Designing a minibinder against a flavodoxin

The target is a flavodoxin from Idiomarinaceae, one of a family of small electron-transfer proteins.

Target sequence: MTNTIHILVGTTSGNTEALADHVQEILESHELSTEMHYEPTFDSLPKSGVWLIFLATHGAGDYADSMLDFYDVIAEANAPLLPDLSYAVCAIGESCYDTFCEAGRHCDEQLSILNATRLFERLEIDMMHDDPEQKATYWINQSIDKLRSYPHQ

Starting minibinder, 92 residues: GLSREEILEEAEELLEEIAELAEEKGVDPEEIRERLEEVREHFEKNFDLDLLDQGIYNAILRAAGSPELAKFLYNQAKPLFKEFVRRVRRGR

The predicted pose of the binder on its target:
């Protein structure tokens, strides 16, 4: 039985969306089923299985607009616990800014506080110094086994 | 739809409007325009709307020198940025 990996994309437009699409192609080539969410809402997502999150940073460290509803739920003091969820985060930014990848960092930390299981280390892509496609490819390829055998399948 | 050159022209107009907002609130015109020119140059290279948004905030912060004023100005600029995005996406 194959569980679907839910790919959440927090972006206005640009490299974050392109990388999520690229990673989806890699996952599908390894026979992992995926579903893309370009404007994810918390209530519409399954609260078990795998979330793979691609998140850009806006403004003073804010989530991109497409994930503000998601942010509003997970940042609340009474946010629901997610003990059956596994996740990993990919963030994109420029390291010359103090707010570099803050949205992705917050998302990663908050999901862990809500008892979700981090499957593998957060990727932070620095558009100033990295080849984003190469870095994302390496990150996902080395994590395929964890995506196949995550907890609570 | 909008060509790459047309999108860059729209971005330049957006950044000019933001410069005027900042100057209206007492930010040094020379400073804000220099910082926003750096943002324009980055956008020309990366063509990434998320990085443009983050760059705008950082330009305002560096020119204003006050996180409180920068957040206020950034919030004033948000509707202009959203309209710019709408025009760019309509051209796709």
């Amino acid at each position: 039985m194959t569980n679907t990996i839910h790919i959440l994309v927090g972006t206005t437009s640009g490299n974050t969306e392109a990388l999520a699409d690229h990673v989806q192609e890699i996952l599908e080539s390894h026979e992992l089923s995926t579903e893309m969410h370009y404007e994810p809402t918390f209530d519409s997502l399954p609260k078990s299985g795998v979330w793979l999150i691609f998140l850009a940073t806006h403004g003073a460290g804010d989530y991109a607009d497409s994930m503000l509803d998601f942010y509003d739920v997970i940042a609340e003091a009474n946010a629901p616990l997610l003990p059956d969820l596994s996740y990993a985060v990919c963030a994109i930014g420029e390291s010359c800014y103090d707010t570099f990848c803050e949205a992705g960092r917050h998302c990663d930390e908050q999901l862990s506080i809500l008892n979700a299981t981090r499957l593998f280390e957060r990727l932070e892509i620095d558009m100033m110094h990295d080849d984003p496609e190469q870095k994302a490819t390496y990150w996902i390829n080395q994590s395929i086994d964890k995506l196949r055998s995550y907890p609570h399948q | 739809g909008l060509s790459r050159e047309e999108i860059l022209e729209e971005a330049e107009e957006l950044l000019e409007e933001i410069a005027e907002l900042a100057e209206e609130k007492g930010v040094d015109p020379e400073e804000i325009r220099e910082r926003l020119e750096e943002v324009r140059e980055h956008f020309e290279k990366n063509f990434d709307l998320d990085l443009l948004d983050q760059g705008i905030y950082n330009a305002i912060l560096r020119a204003a020198g006050s996180p409180e004023l920068a957040k206020f100005l950034y919030n004033q600029a948000k509707p202009l940025f959203k309209e710019f995005v709408r025009r760019v996406r309509r051209g796709r």

The site consists mostly of target loops: Thr11 to Gly14, with Asn15 just beyond, Thr57 to Asp65, and Glu94 to Phe100, joined by Met127. The binder faces them with its third helix, the preceding loop and parts of its second and fourth helices. All structures and binding effects here are computed predictions, not experimental measurements.

What happens with D48T, in the loop before the binder's third helix?

Result: Predicted binding is much weaker. Binder Asp48 hydrogen-bonds to both the backbone and side chain of target Asn15, and the model cannot place the mutant reliably. Branched, uncharged threonine probably cannot reproduce those bonds. The starting design remains the current lead.

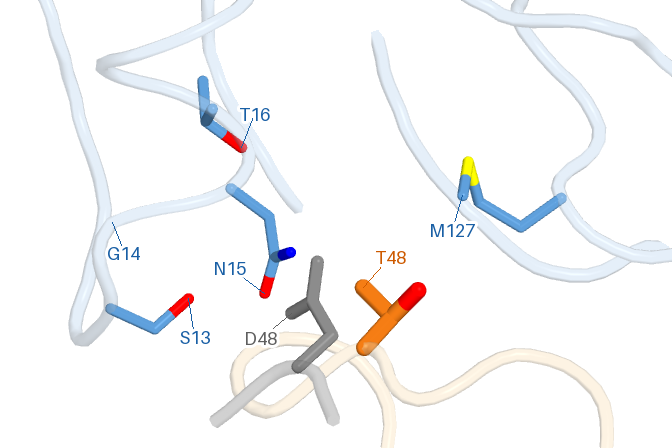
D48T near target Ser13, Asn15 and Thr16, with the old side chain gray, the new one orange and target residues blue. In every panel, a dashed line is a polar contact in that particular model; the text goes by what most predictions agree on, which may be fewer bonds.

How does Y57I, in the third helix, compare?

Result: This mutant is far less likely to bind, by the model. Binder Tyr57 lies against target Gly59 and Ala60, while isoleucine yields no dependable complex. A flat ring may cover these small residues better than a branched chain.

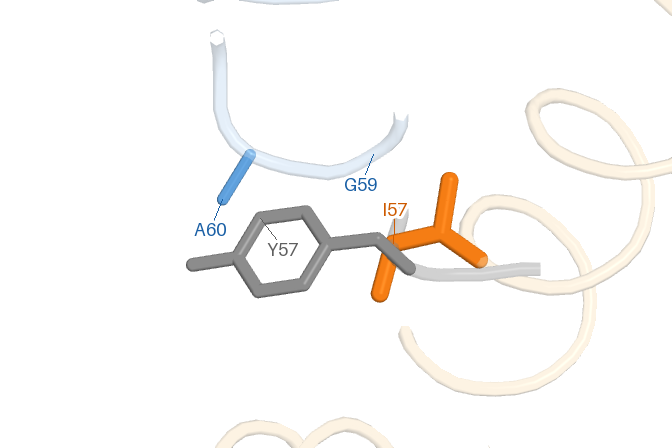
Y57I beside target Gly59 and Ala60.

What about R62A, farther along that helix?

Result: Predicted binding is about the same, and the current lead stays. Binder Arg62's hydrogen bond to the target Cys96 backbone disappears, as does the salt bridge from binder Lys82 to target Asp65. Neither seems essential here.

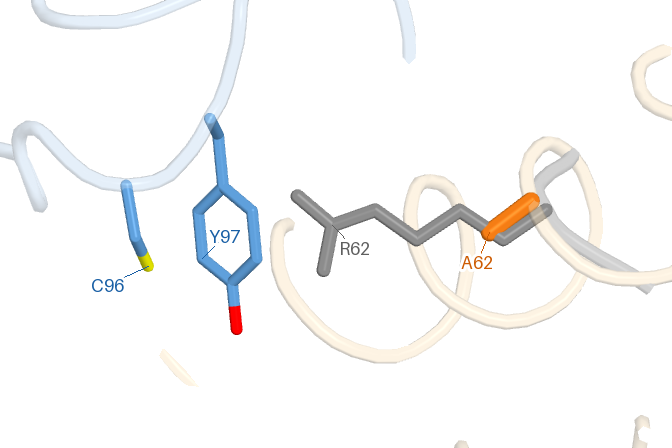
R62A beside target Cys96 and Tyr97.

What if both positions change, as Y57L/R62M?

Result: The mutant is expected to be a much weaker binder. Its placement is too uncertain to read contacts from. Since binder position 62 tolerates alanine, suspicion falls on losing the ring over target Gly59 and Ala60, though methionine could contribute.

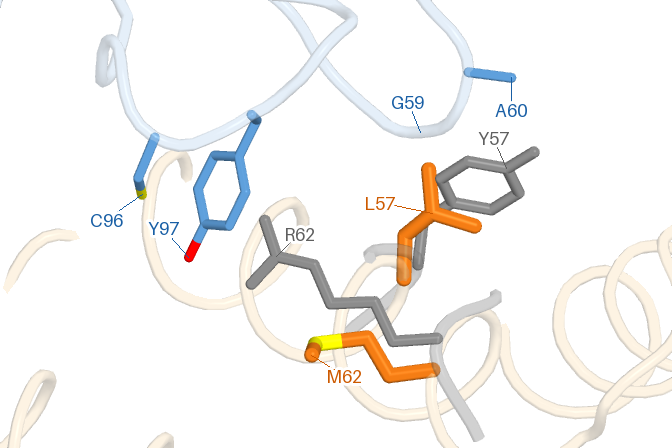
Y57L/R62M with target Gly59, Ala60, Cys96 and Tyr97.

How does H42Q/D48G, in the second helix and following loop, fare?

Result: Predicted binding is far weaker. In the current lead, binder His42 hydrogen-bonds to target Glu94, and binder Asp48 to target Asn15. The mutant finds no convincing position on the target. Glycine removes a carboxylate and may loosen the loop, but the two effects cannot be separated.

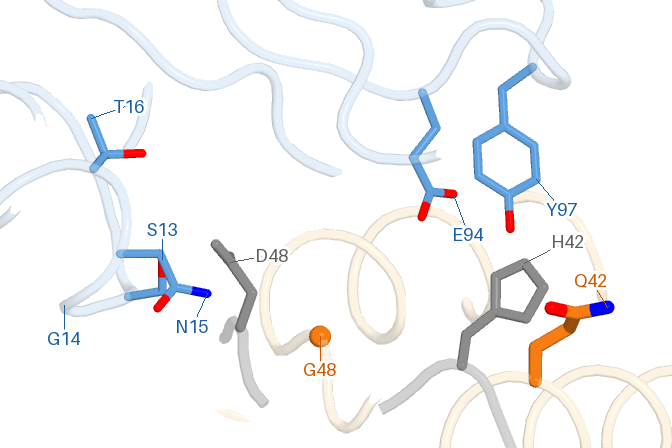
H42Q/D48G near target Asn15, Glu94 and Tyr97.

What does D53M/K71D do, across the third and fourth helices?

Result: The model makes it less likely to bind. Binder Met53 rests against target His58 and Gly59 but lacks aspartate's hydrogen bond to the Gly59 backbone. Binder position 71 loses a glancing contact with target Ala60. Other bonds come and go, so the missing backbone bond is only one possible cause.

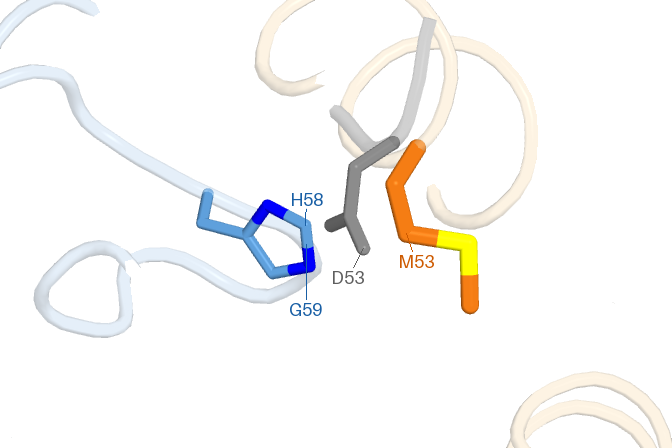
D53M beside target His58 and Gly59.

What follows from Q54E, which adds a charge to the third helix?

Result: Predicted binding is stronger, and this mutant becomes the current lead. Binder Glu54 still contacts target Thr57 and Tyr97 and hydrogen-bonds to the Thr99 side chain, trading a bond to that residue's backbone for packing against it. A carboxylate may be the better partner for the threonine hydroxyl.

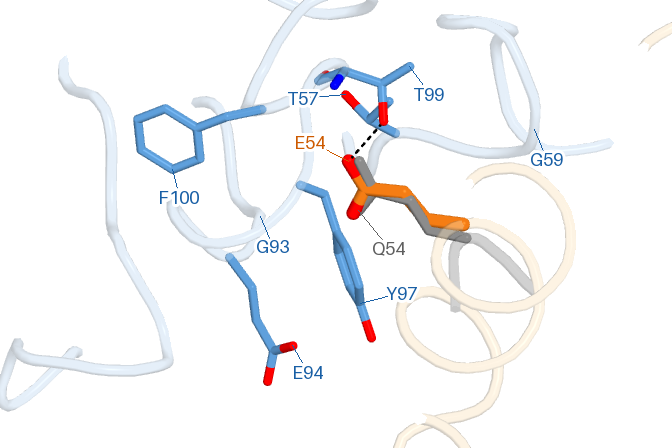
Q54E among target Thr57, Tyr97 and Thr99.

With Q54E carried forward, how does N58T/R62Y perform in the same helix?

Result: A much weaker binder is expected. In the current lead, binder Asn58 touches target Tyr97 and hydrogen-bonds to Thr99 and the Asp98 backbone; threonine keeps only the Tyr97 contact. Binder Tyr62 bonds to target Asp98 instead of the Cys96 backbone. Threonine's poor fit to helices or tyrosine's bulk could be responsible.

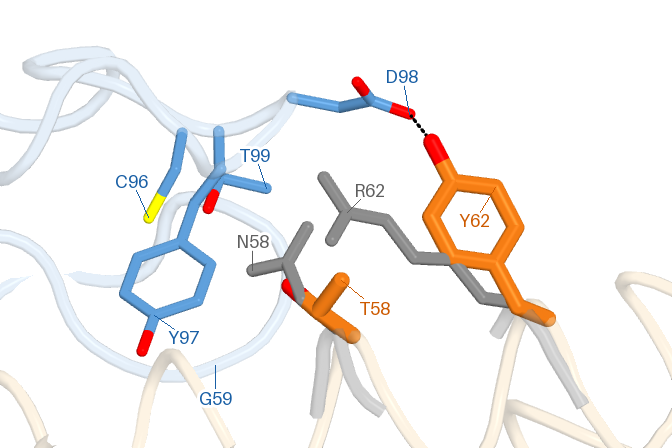
N58T/R62Y facing target Cys96, Tyr97, Asp98 and Thr99.

What happens with D48N, which keeps the loop residue's shape but removes its charge?

Result: Predicted binding is much weaker. Binder Asn48 loses the bonds to target Asn15 and only grazes Ser13, Thr16 and Met127. Binder Leu49 also releases target Ser13, although binder Asp50 gains contacts nearby. The charge seems to matter, perhaps because target Asn15 begins a helix, where exposed backbone NH groups favor an anion.

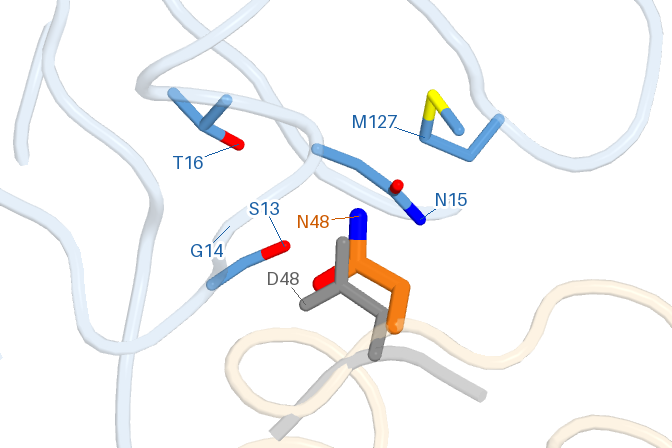
D48N near target Ser13, Asn15, Thr16 and Met127.

And L51H, early in the third helix?

Result: By the model, binding is far less likely. Binder His51 keeps leucine's contacts with target Gly93, Glu94 and Met127 and adds Ile92, while binder Asn58 loses its bond to the target Asp98 backbone. Burying a polar ring may cost more than the added contact returns.

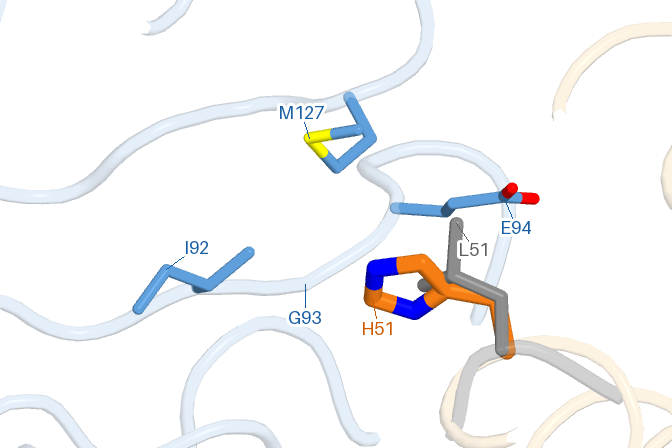
L51H among target Ile92, Gly93, Glu94 and Met127.

What comes of H42R/N58S, in the second and third helices?

Result: This mutant is expected to be a stronger binder and becomes the current lead. Binder Arg42 makes a salt bridge with target Glu94, where histidine offers a hydrogen bond. Binder Ser58 still touches target Tyr97 but gives up the bonds to Asp98 and Thr99, so those appear dispensable. The charge pair plausibly helps, though neither replacement is tested alone.

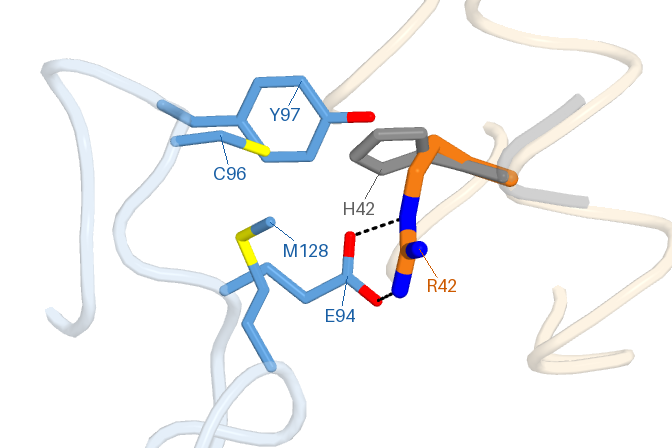
H42R near target Glu94, Tyr97 and Met128.

On that background, what does D50H do near the start of the third helix?

Result: Predicted binding is far weaker. Binder Asp50 nestles against target Ala56 and hydrogen-bonds to Thr11, His58 and the Thr12 backbone. With histidine, no trustworthy arrangement emerges. This junction of two target loops probably needs a small hydrogen-bond acceptor.

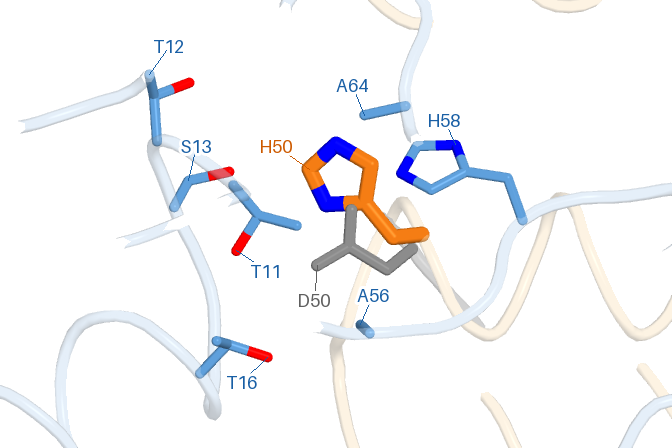
D50H among target Thr11, Thr12, Ala56 and His58.

How about R42G/R89V, in the second and fourth helices?

Result: The mutant is much less likely to bind, according to the model. Binder Gly42 cannot form the salt bridge to target Glu94. Binder Val89 loses arginine's bond to the target Thr12 backbone and merely brushes Ser13. Either loss could matter, as could glycine's tendency to destabilize helices.

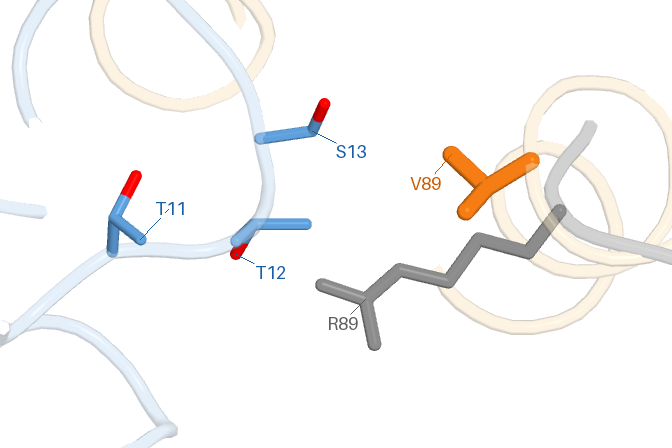
R89V near target Thr11, Thr12 and Ser13.

What is the effect of N46T/S58Q, in the second and third helices?

Result: Predicted binding is weaker. Binder Thr46 lacks asparagine's hydrogen bond to target Glu94. Binder Gln58 gains a bond to target Thr99, and binder Arg62 one to the target Cys96 backbone. The loss at Glu94 may outweigh these gains.

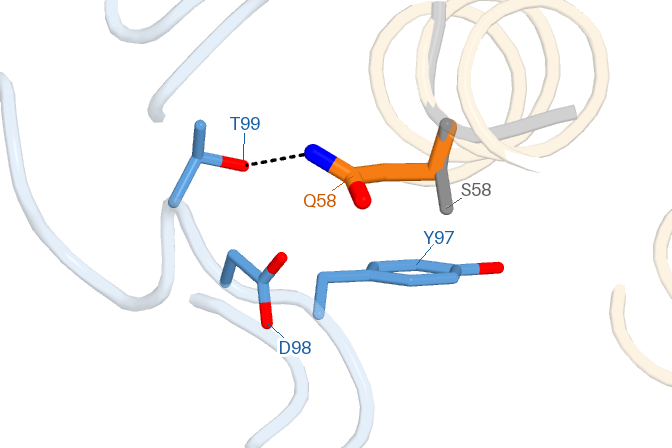
S58Q beside target Tyr97, Asp98 and Thr99.

What about N75R/K82R, both in the fourth helix?

Result: The model finds it more likely to bind, making it the current lead. Binder Arg82 retains lysine's salt bridge to target Asp65, and binder position 75 has no lasting target contact before or after. Binder Glu54 and Tyr57 settle against target Thr99, and binder Lys78 bonds to target His58. The benefit may be indirect, and the contacts do not reveal which replacement supplies it.

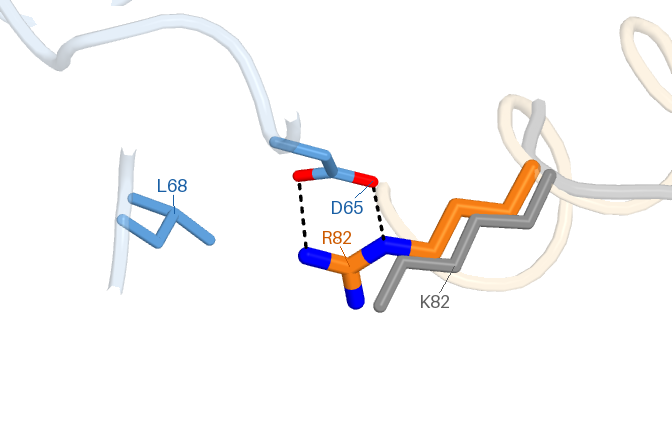
K82R beside target Asp65 and Leu68.

With those arginines retained, how does D48A/R89V fare?

Result: It is expected to be a far weaker binder. Binder Ala48 loses the hydrogen bonds to target Asn15, and binder Val89 no longer holds target Thr12. Binder Asp50 and Tyr74 also lose bonds, to target Thr12 and Gly59 respectively. The earlier mutants suggest that removing binder Asp48 could suffice, leaving R89V's share unknown.

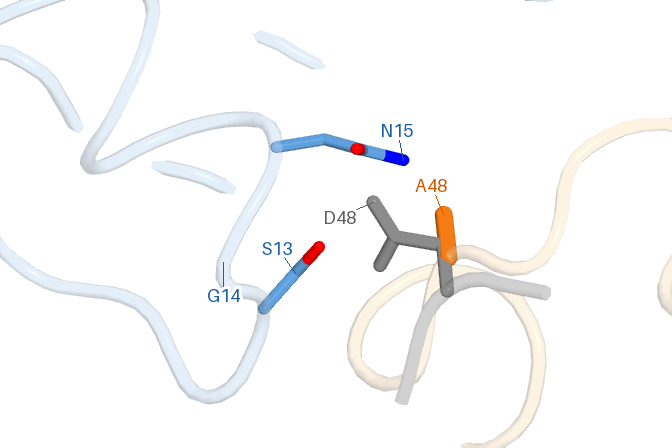
D48A near target Ser13, Gly14 and Asn15.

What happens when E54Q restores the original glutamine in this altered setting?

Result: Predicted binding is weaker. Binder Gln54 regains the bond to the target Thr99 backbone but stops packing against His58 and Thr99. New contacts elsewhere, including binder Ser58 to target Asp98, apparently do not compensate. Glutamate is thus favored in both backgrounds.

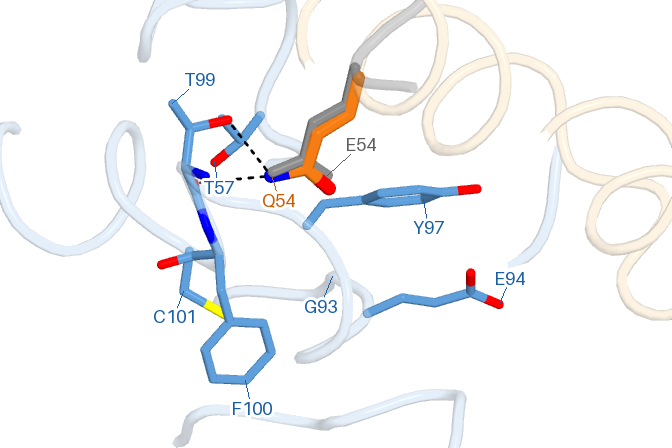
E54Q among target Thr57, Tyr97 and Thr99.

The best design overall carries H42R/Q54E/N58S/N75R/K82R. Its predicted binding is much stronger than the starting design's, and its interface is modelled with confidence.

Final sequence: GLSREEILEEAEELLEEIAELAEEKGVDPEEIRERLEEVRERFEKNFDLDLLDEGIYSAILRAAGSPELAKFLYRQAKPLFREFVRRVRRGR

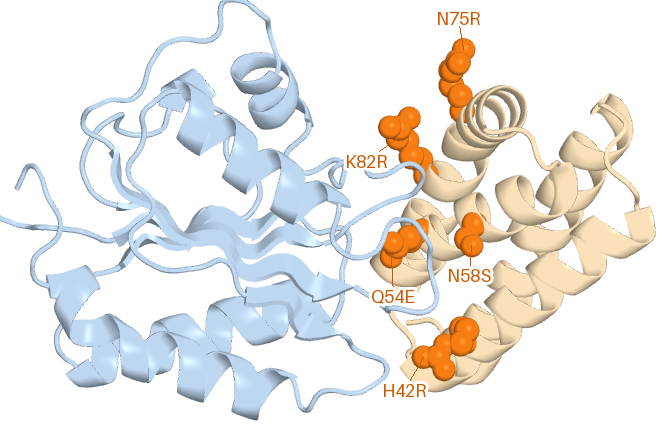
The final complex, with the target pale blue, the binder pale orange and side chains that differ from the start as orange spheres.

What, then, does this target want? The predictions favor binder carboxylates facing its polar groups: Asp48 at target Asn15, Asp50 between target Thr11 and His58, and Glu54 at target Thr99. Beside them, they favor nonpolar Leu51 against target Met127 and aromatic Tyr57 over target Gly59 and Ala60.

With less certainty, because these positions change only in pairs, they favor binder Arg42 and Asn46 at target Glu94, binder Asp53 at target Gly59, binder Arg82 at target Asp65, and binder Arg89 at target Thr12. Binder positions 58 and 62 can accept serine and alanine, respectively. The models argue against neutralizing the central acids, putting histidine at binder positions 50 or 51, or exchanging the Tyr57 ring for a branched chain.